Mutating an antibody Fv against a YCII-related domain-containing protein

The target is a YCII-related domain-containing protein from Mucorales: MNRAKDMVKKQFLVVIRDFKDPECIQRRMAARPKHLEMAQNSHPDYIVCGGAIFDSHETRKMVGSAMICQAESEDELRQKIAQDPYVLGKVWESWDVYPYRNAIGLKELEQQPV

The starting Fv, with its heavy and light chains each numbered sequentially, is: VH: EVQLVQSGAEVKKPGESLRISCKGSGYKSTLLTISWVRQMPGKGLEWMGRIFFVDGQTNYSPSFQGHVTLSADKSISTAYLQWSSLKASDTAIYYCARERYSGSSYSASWGQGTLVTVSS VL: DIQMTQSPSSLSASVGDRVTITCRASQSIGNSLNWYQQKPGKAPKLLIYAASSLQSGVPSRFSGRLSGTDFTLTISSLQPEDFATYYCQQHSSATYTFGQGTKVEIK

In silico complex, binder last:
């Protein structure tokens, strides 16, 4: 047990769906600068990794998000999600939260070129 | 604070290609988003589009879609604005701008501008 | 595309005057509006964000207000350094737009 840390953070997989209306992409792009800056500033303490979910690799229409997050509890995590710029901007409609443990190194995940 | 430093003035002829740059430098020079803004001589500001460094996603103003290309190289914190075939009407000052969010606050930083002159 | 109609296009004023500049959005943009100041040969400078929030280092004589789709920049007592062109900018969609600008000149 690390004496410098009184609380052990738990990991969660978060799978998110966007709203389906045709204007959602406009709201997503409008909120995206704020969302990305929050994510960068909270890495790795809150967001360990994350990205967009596409409808397919061919069309690459963003339809949701996936994240690996850390928090002291699921309740704390759900409060952080509720304050996300994508929630406040009506981009994210719903999300499922799964208790998670990483088995193979996250540092080996690379952002795919666009 | 990040400083945005743009490439120098350009004098070109119609039909030539051009790429100008905007580089983030200084403390915490990582860029997430860069917008480009055109100002024609004696005219107002026109938002051209933006690029996200994380994945290269772009959003173009309808007036500029298909007329310019935005790109970025995050390894050197540099954004680019490019024309494949310049027109005399492309004569303008071009600014890059970076927006920041910190808690509930917002700020914007601007490059010094790049004068592009296109004449026969 | 969201249009920003800015008025007036120019105005003449004296030091000490109260100056009011307006922008109207073609659709609802909430408070997603910035006000910029630009002096000749210089890059724009952010004054107001979120329609009414004063940027750090900007004098308190500048203020912003919104009502529906109408936005107002007010300079309560014009100073010599305030003679410039002012722009509103919306950022509520994937594409941003500026108003046409308002040039504030010495009377």

All structures and changes in binding described here are computed from predicted interfaces, and none is measured.

Q: What does heavy Val54→Thr do to the starting design?

A: It is computed to be strongly unfavorable. Heavy Val54, in CDR-H2, only grazes target Arg32 and Leu36, yet with Thr the model finds no reliable placement for the antibody. Thr swaps a methyl group for a hydroxyl, but such light contacts do not explain so large an effect. The starting design remains the parent.

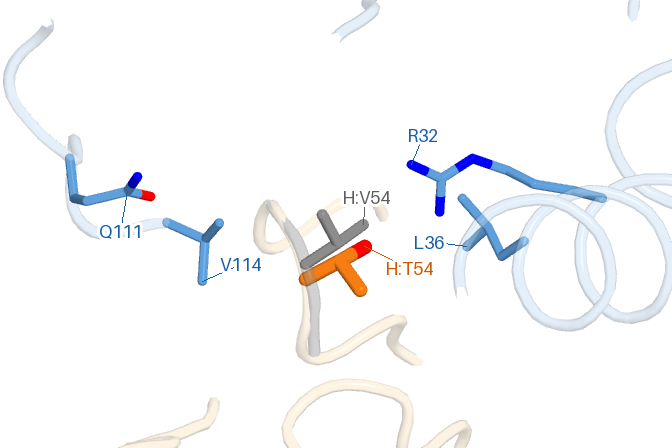
Heavy Val54→Thr near target Arg32 and Leu36, with the old side chain in gray, the new one in orange and target residues in blue. Here and below, any dashes link polar atoms that lie close in one sampled model; the description keeps to bonds found in a majority of the models.

Q: How does heavy Asp55→Asn fare?

A: The mutant is far less likely to bind, by the model. Heavy Asp55, in CDR-H2, forms a salt bridge with target Arg32, whereas the Asn version has no dependable predicted complex. Asn is nearly the same shape but neutral, which suggests that the negative charge is what matters.

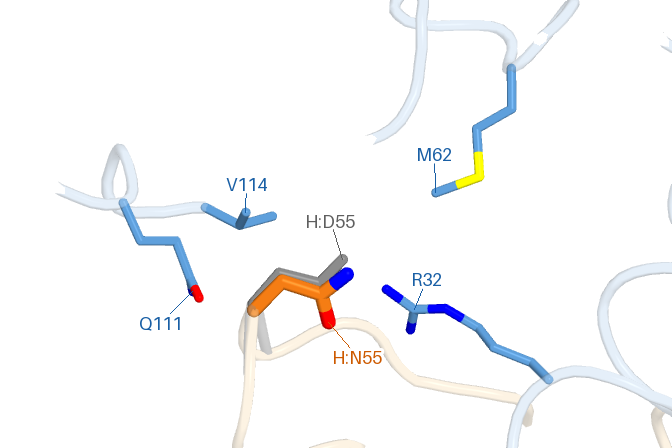
Heavy Asp55→Asn, overlaid on the parent's pose, with target Arg32 and Met62.

Q: What about heavy Arg50→Lys?

A: The calculation strongly disfavors it. Heavy Arg50, in CDR-H2, hydrogen-bonds to the backbone of target Met29 and rests against target Pro33. With Lys, the docking becomes uncertain. The positive charge is preserved, so the reach and flat hydrogen-bonding group of Arg are probably what this parent needs.

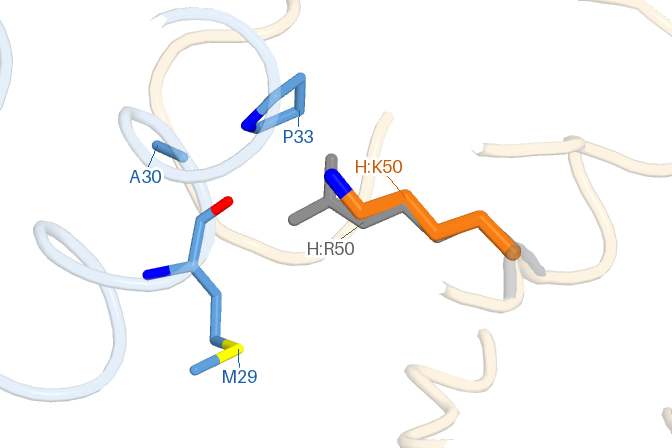
Heavy Arg50→Lys, overlaid on the parent's pose, with target Met29, Ala30 and Pro33.

Q: What happens with heavy Leu32→Met and heavy Tyr101→Phe together?

A: The pair is expected to reduce affinity sharply. Heavy Leu32, in CDR-H1, lies against target Leu36, Glu37 and Gln40. Heavy Tyr101, in CDR-H3, covers target Pro33 and Lys34, with a backbone hydrogen bond to target Glu37. Both swaps are conservative, but the mutant cannot be placed with confidence, and neither can be singled out as the cause.

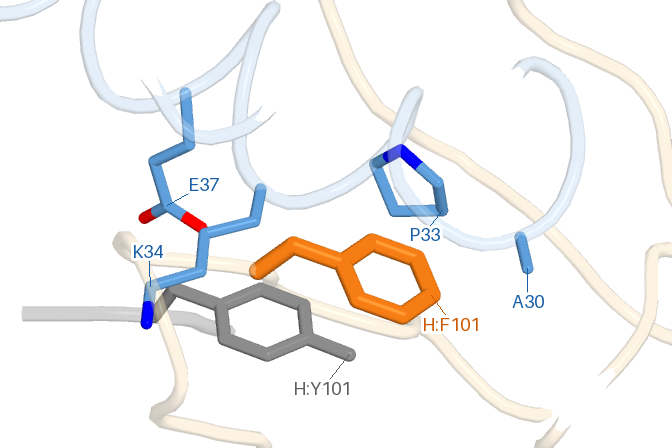
Heavy Tyr101→Phe, overlaid on the parent's pose, with target Pro33, Lys34 and Glu37.

Q: How does heavy Gln57→Leu compare with the parent?

A: It is computed to be favorable. At this CDR-H2 position, both Gln and Leu sit against target Met29. The partner is the same, so the gain plausibly comes from matching the greasy Met side chain with a hydrocarbon in place of a polar amide. This mutant becomes the parent.

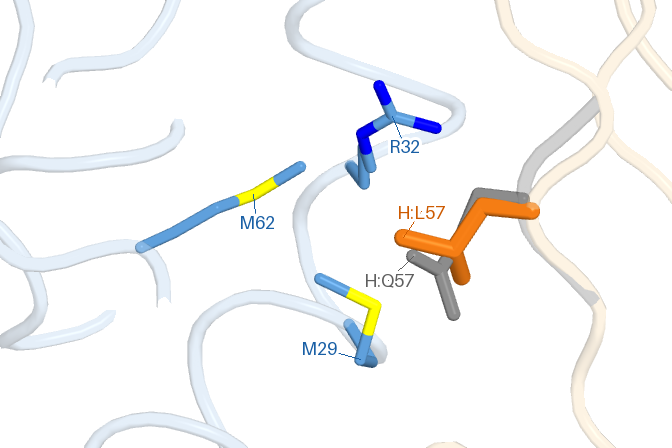
Heavy Gln57→Leu with target Met29, Arg32 and Met62.

Q: What comes of heavy Ser104→Asp with light Ala94→Ile?

A: The pair is expected to enhance affinity. Heavy Ser104, in CDR-H3, has no consistent partner, while Asp forms a salt bridge with target Lys34. In CDR-L3, light Ala94 touches target Met29, and the larger Ile spreads across target Gln26, Met29 and Ala30.

Meanwhile, heavy Leu32 loses its packing against target Glu37, and heavy Leu57 and Asn59 lose theirs against target Met29. The new charge pair and wider nonpolar surface seem to outweigh these losses, though their shares cannot be separated. Both mutations join heavy Leu57 in the new parent.

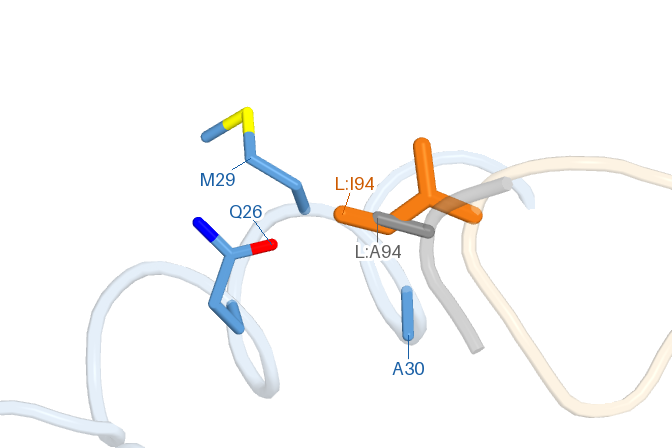
Light Ala94→Ile with target Gln26, Met29 and Ala30.

Q: What does heavy Asp104→Glu do alongside light Tyr96→Arg?

A: This mutant is much less likely to bind, by the model. In the parent, heavy Asp104 pairs with target Lys34, and light Tyr96, in CDR-L3, brushes target Pro33. No trustworthy arrangement emerges for the mutant. Glu may be too long for the salt bridge, or Arg may be unwelcome near a helix that already carries positive charges.

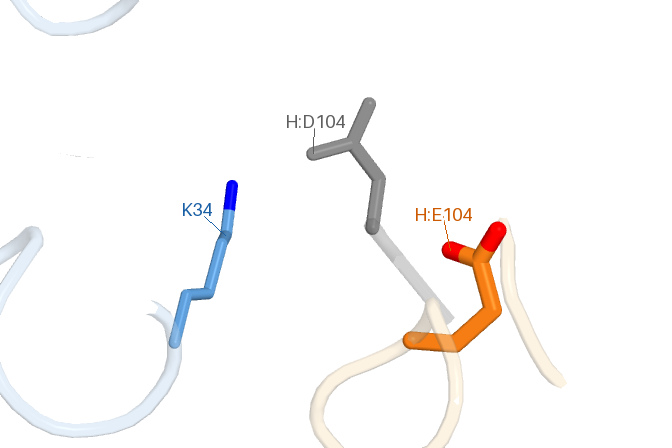
Heavy Asp104→Glu, overlaid on the parent's pose, with target Lys34.

Q: What is the effect of heavy Glu99→Gln?

A: It is heavily disfavored by the calculation. Either residue at this CDR-H3 position makes only marginal contact with target Glu37, but the mutant loses the salt bridge between heavy Asp104 and target Lys34. Heavy Glu99 may therefore act indirectly, perhaps by holding its loop in shape.

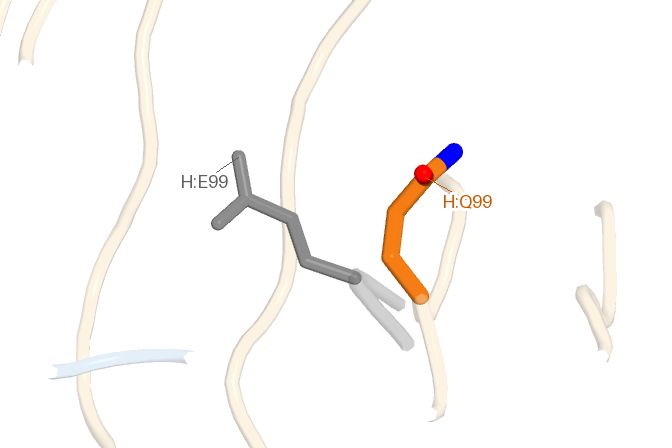
Heavy Glu99→Gln, with no target residue near enough to be drawn.

Q: How do heavy Asp55→Gly and heavy Tyr101→Phe fare as a pair?

A: They are computed to be very unfavorable. In the parent, heavy Asp55 pairs with target Arg32, and heavy Tyr101 lies along target Pro33, Lys34 and Glu37. The model cannot settle on a complex for the mutant. Losing the acid is a plausible cause, as with Asn earlier, but Phe may contribute too.

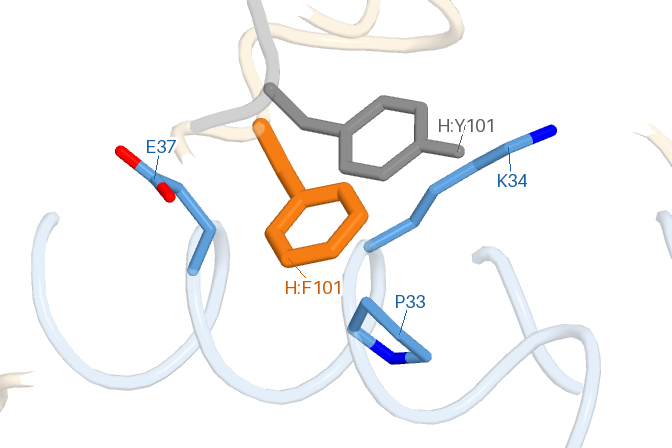
Heavy Tyr101→Phe, overlaid on the parent's pose, with target Pro33, Lys34 and Glu37.

Q: What about heavy Tyr101→Ser with light Ile94→His?

A: Predicted binding is about unchanged. The antibody, however, sits differently on the target. Heavy Ser101 only skims target Ala30 and Pro33, where Tyr covers Pro33, Lys34 and Glu37. Light His94 trades the packing of Ile against target Gln26, Met29 and Ala30 for faint contact with target Ile25, Met29 and Arg60. These sparse contacts do not explain why the mutant holds level. The parent is kept.

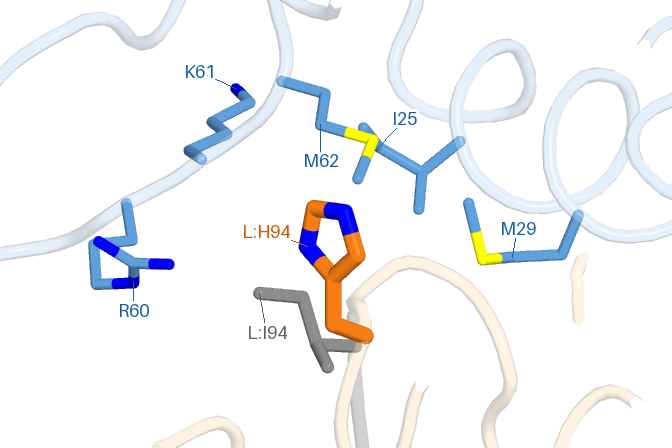
Light Ile94→His, with the parent overlaid on the mutant's pose, near target Ile25, Met29 and Arg60.

Q: What does heavy Asp55→Leu do?

A: It is expected to reduce affinity greatly. Leu branches much as Asp does but cannot form the salt bridge with target Arg32, and no convincing binding geometry is found. Together with the Asn result, this points to a need for charge at this position.

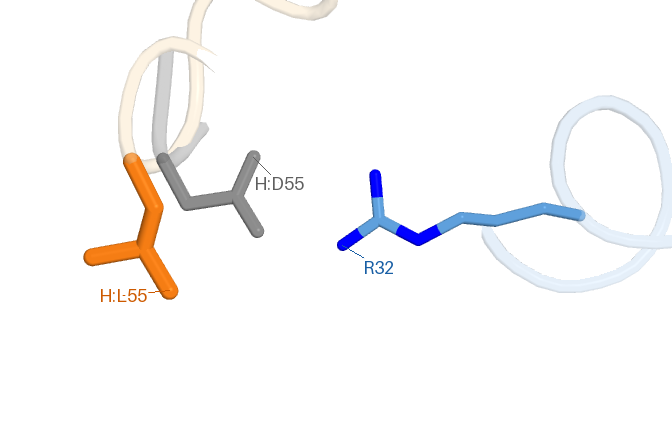
Heavy Asp55→Leu, overlaid on the parent's pose, with target Arg32.

Q: How does heavy Tyr101→Arg fare?

A: By the model, the mutant is far less likely to bind. The Tyr ring lies over target Pro33, Lys34 and Glu37, whereas the Arg version has no well-defined position. Arg removes the aromatic surface and would bring a positive charge close to target Lys34, and either could be costly.

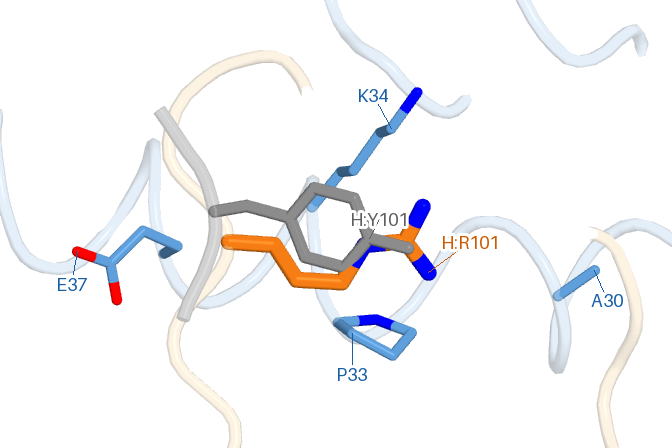
Heavy Tyr101→Arg with target Ala30, Pro33, Lys34 and Glu37.

Q: What happens when heavy Leu31→Thr is combined with heavy Arg50→Pro?

A: The calculation strongly disfavors the combination. In CDR-H1, heavy Leu31 hardly reaches target Gln40, while Thr nestles against target Leu36 and Gln40. Heavy Arg50 only grazes target Pro33 in this parent, and its replacement makes no lasting contact. Heavy Phe52 and Leu57 gain packing against target Met29, but heavy Asp104 loses its salt bridge to target Lys34. The added packing apparently cannot offset that loss, or possible backbone strain from the new Pro.

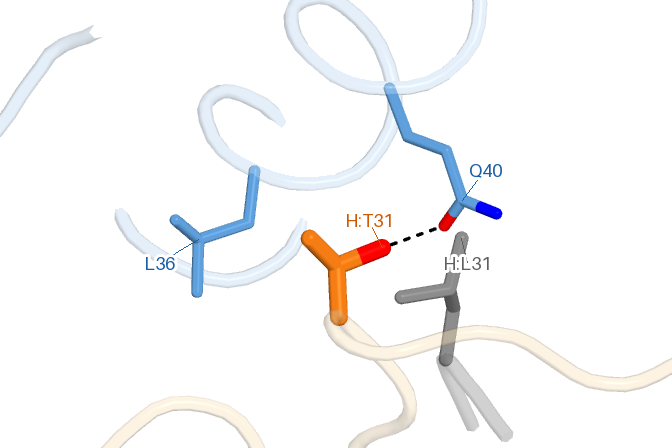
Heavy Leu31→Thr with target Leu36 and Gln40.

Q: And heavy Leu31→Thr with heavy Leu57→Tyr?

A: This pair is computed to be highly unfavorable. In the parent, heavy Leu31 lightly touches target Gln40, and heavy Leu57 now leans on target Arg32. The mutant's placement is unreliable. A bulky Tyr might crowd target Arg32, but the Thr is shared with the previous mutant and could be responsible as well.

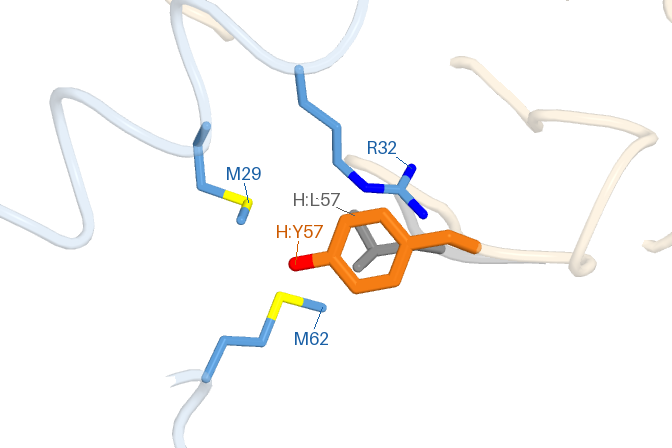
Heavy Leu57→Tyr with target Met29, Arg32 and Met62.

Q: What comes of heavy Glu99→Asn?

A: A large drop in affinity is expected. Asn, like Glu, just brushes target Glu37, so the contacts offer no explanation. Since neutral amides of both lengths are disfavored, the negative charge may matter within the antibody itself.

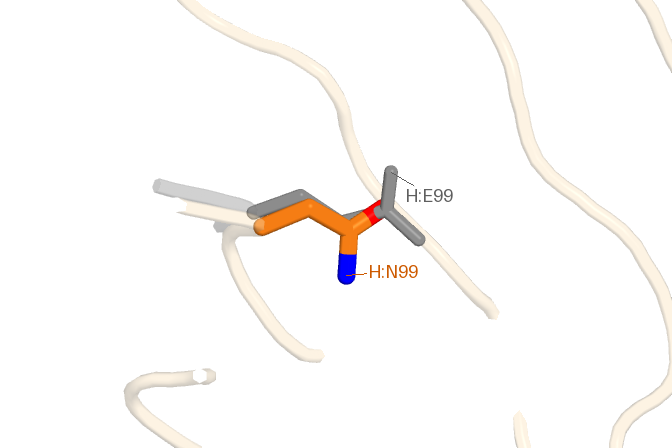
Heavy Glu99→Asn, with no target residue close enough to appear.

Q: How do heavy Tyr101→Leu and heavy Gly103→Pro compare with the parent?

A: They make binding much less likely, by the model. The antibody shifts, with heavy Leu101 against target Ala30 instead of the Pro33, Lys34 and Glu37 patch that Tyr covers. Heavy Gly103 has a glancing contact with target Lys34, and Pro has no steady partner. Losing the ring or stiffening CDR-H3 could each account for the result.

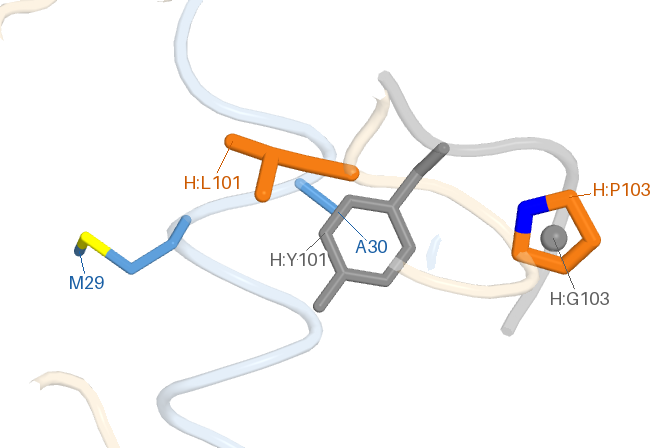
Heavy Tyr101→Leu and Gly103→Pro, with the parent overlaid on the mutant's pose, near target Met29 and Ala30.

Q: What does heavy Tyr101→Phe do by itself?

A: It is strongly disfavored by the calculation. The antibody adopts another orientation, and the ring moves from target Pro33, Lys34 and Glu37 to target Gln26 and Ala30. Only a hydroxyl is removed, so that group seems to help hold the parent's arrangement, although the contacts reveal no specific partner for it. This mutation may also be enough to explain the two earlier pairs that include it.

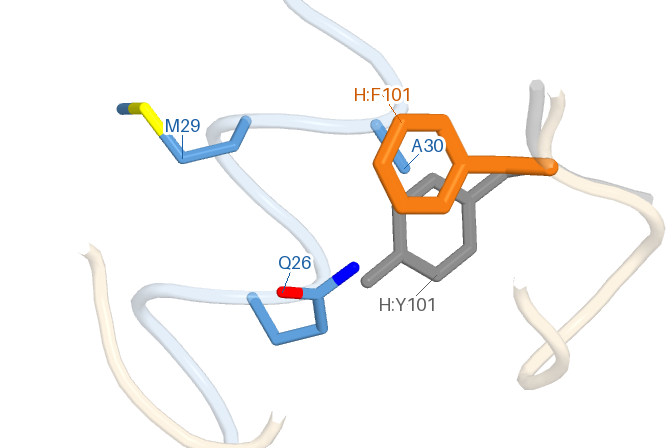
Heavy Tyr101→Phe, with the parent overlaid on the mutant's pose, near target Gln26, Met29 and Ala30.

The best design overall carries heavy Gln57→Leu, heavy Ser104→Asp and light Ala94→Ile. Its interface is predicted with confidence, and by the model it is far more likely to bind than the starting design.

Its sequence is: VH: EVQLVQSGAEVKKPGESLRISCKGSGYKSTLLTISWVRQMPGKGLEWMGRIFFVDGLTNYSPSFQGHVTLSADKSISTAYLQWSSLKASDTAIYYCARERYSGDSYSASWGQGTLVTVSS VL: DIQMTQSPSSLSASVGDRVTITCRASQSIGNSLNWYQQKPGKAPKLLIYAASSLQSGVPSRFSGRLSGTDFTLTISSLQPEDFATYYCQQHSSITYTFGQGTKVEIK

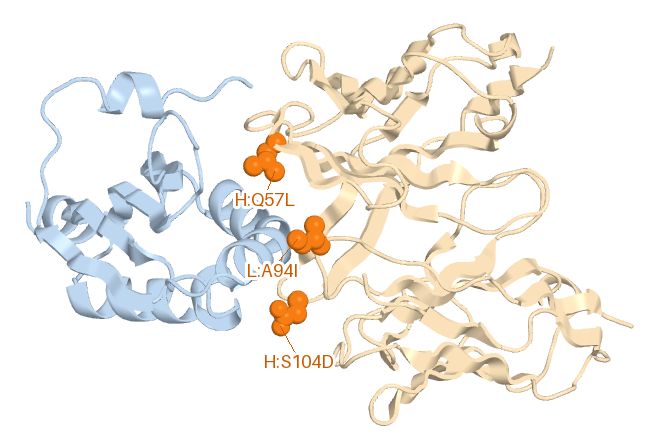
The whole final complex, with the target in pale blue, the binder in pale orange and the side chains that differ from the start as orange spheres.

Against this target, the predictions favor a binder that complements the charges on the helical surface from Gln26 to Glu37. Heavy Asp55 pairs with target Arg32, heavy Asp104 with target Lys34, and heavy Arg100 with target Glu37. Aromatic rings fill in between, with heavy Phe52 on target Arg32, Pro33 and Leu36, and heavy Tyr101 on target Pro33, Lys34 and Glu37. Branched nonpolar side chains complete the interface, with heavy Leu57 against target Arg32 and light Ile94 across target Gln26, Met29 and Ala30. The case for heavy Phe52 and Arg100 rests on modelled contacts alone, and heavy Asp104 and light Ile94 are supported as a pair.

The predictions argue against removing the acid at heavy 55 or heavy 99, and against replacing heavy Tyr101, whose loss is tolerated only as Ser alongside light His94 in a different pose. They also favor keeping heavy Arg50 and Val54, where even close chemical relatives are computed to be very costly in the starting design. Avoid treating a lightly contacting residue as free to change, or accepting extra packing at the expense of a salt bridge.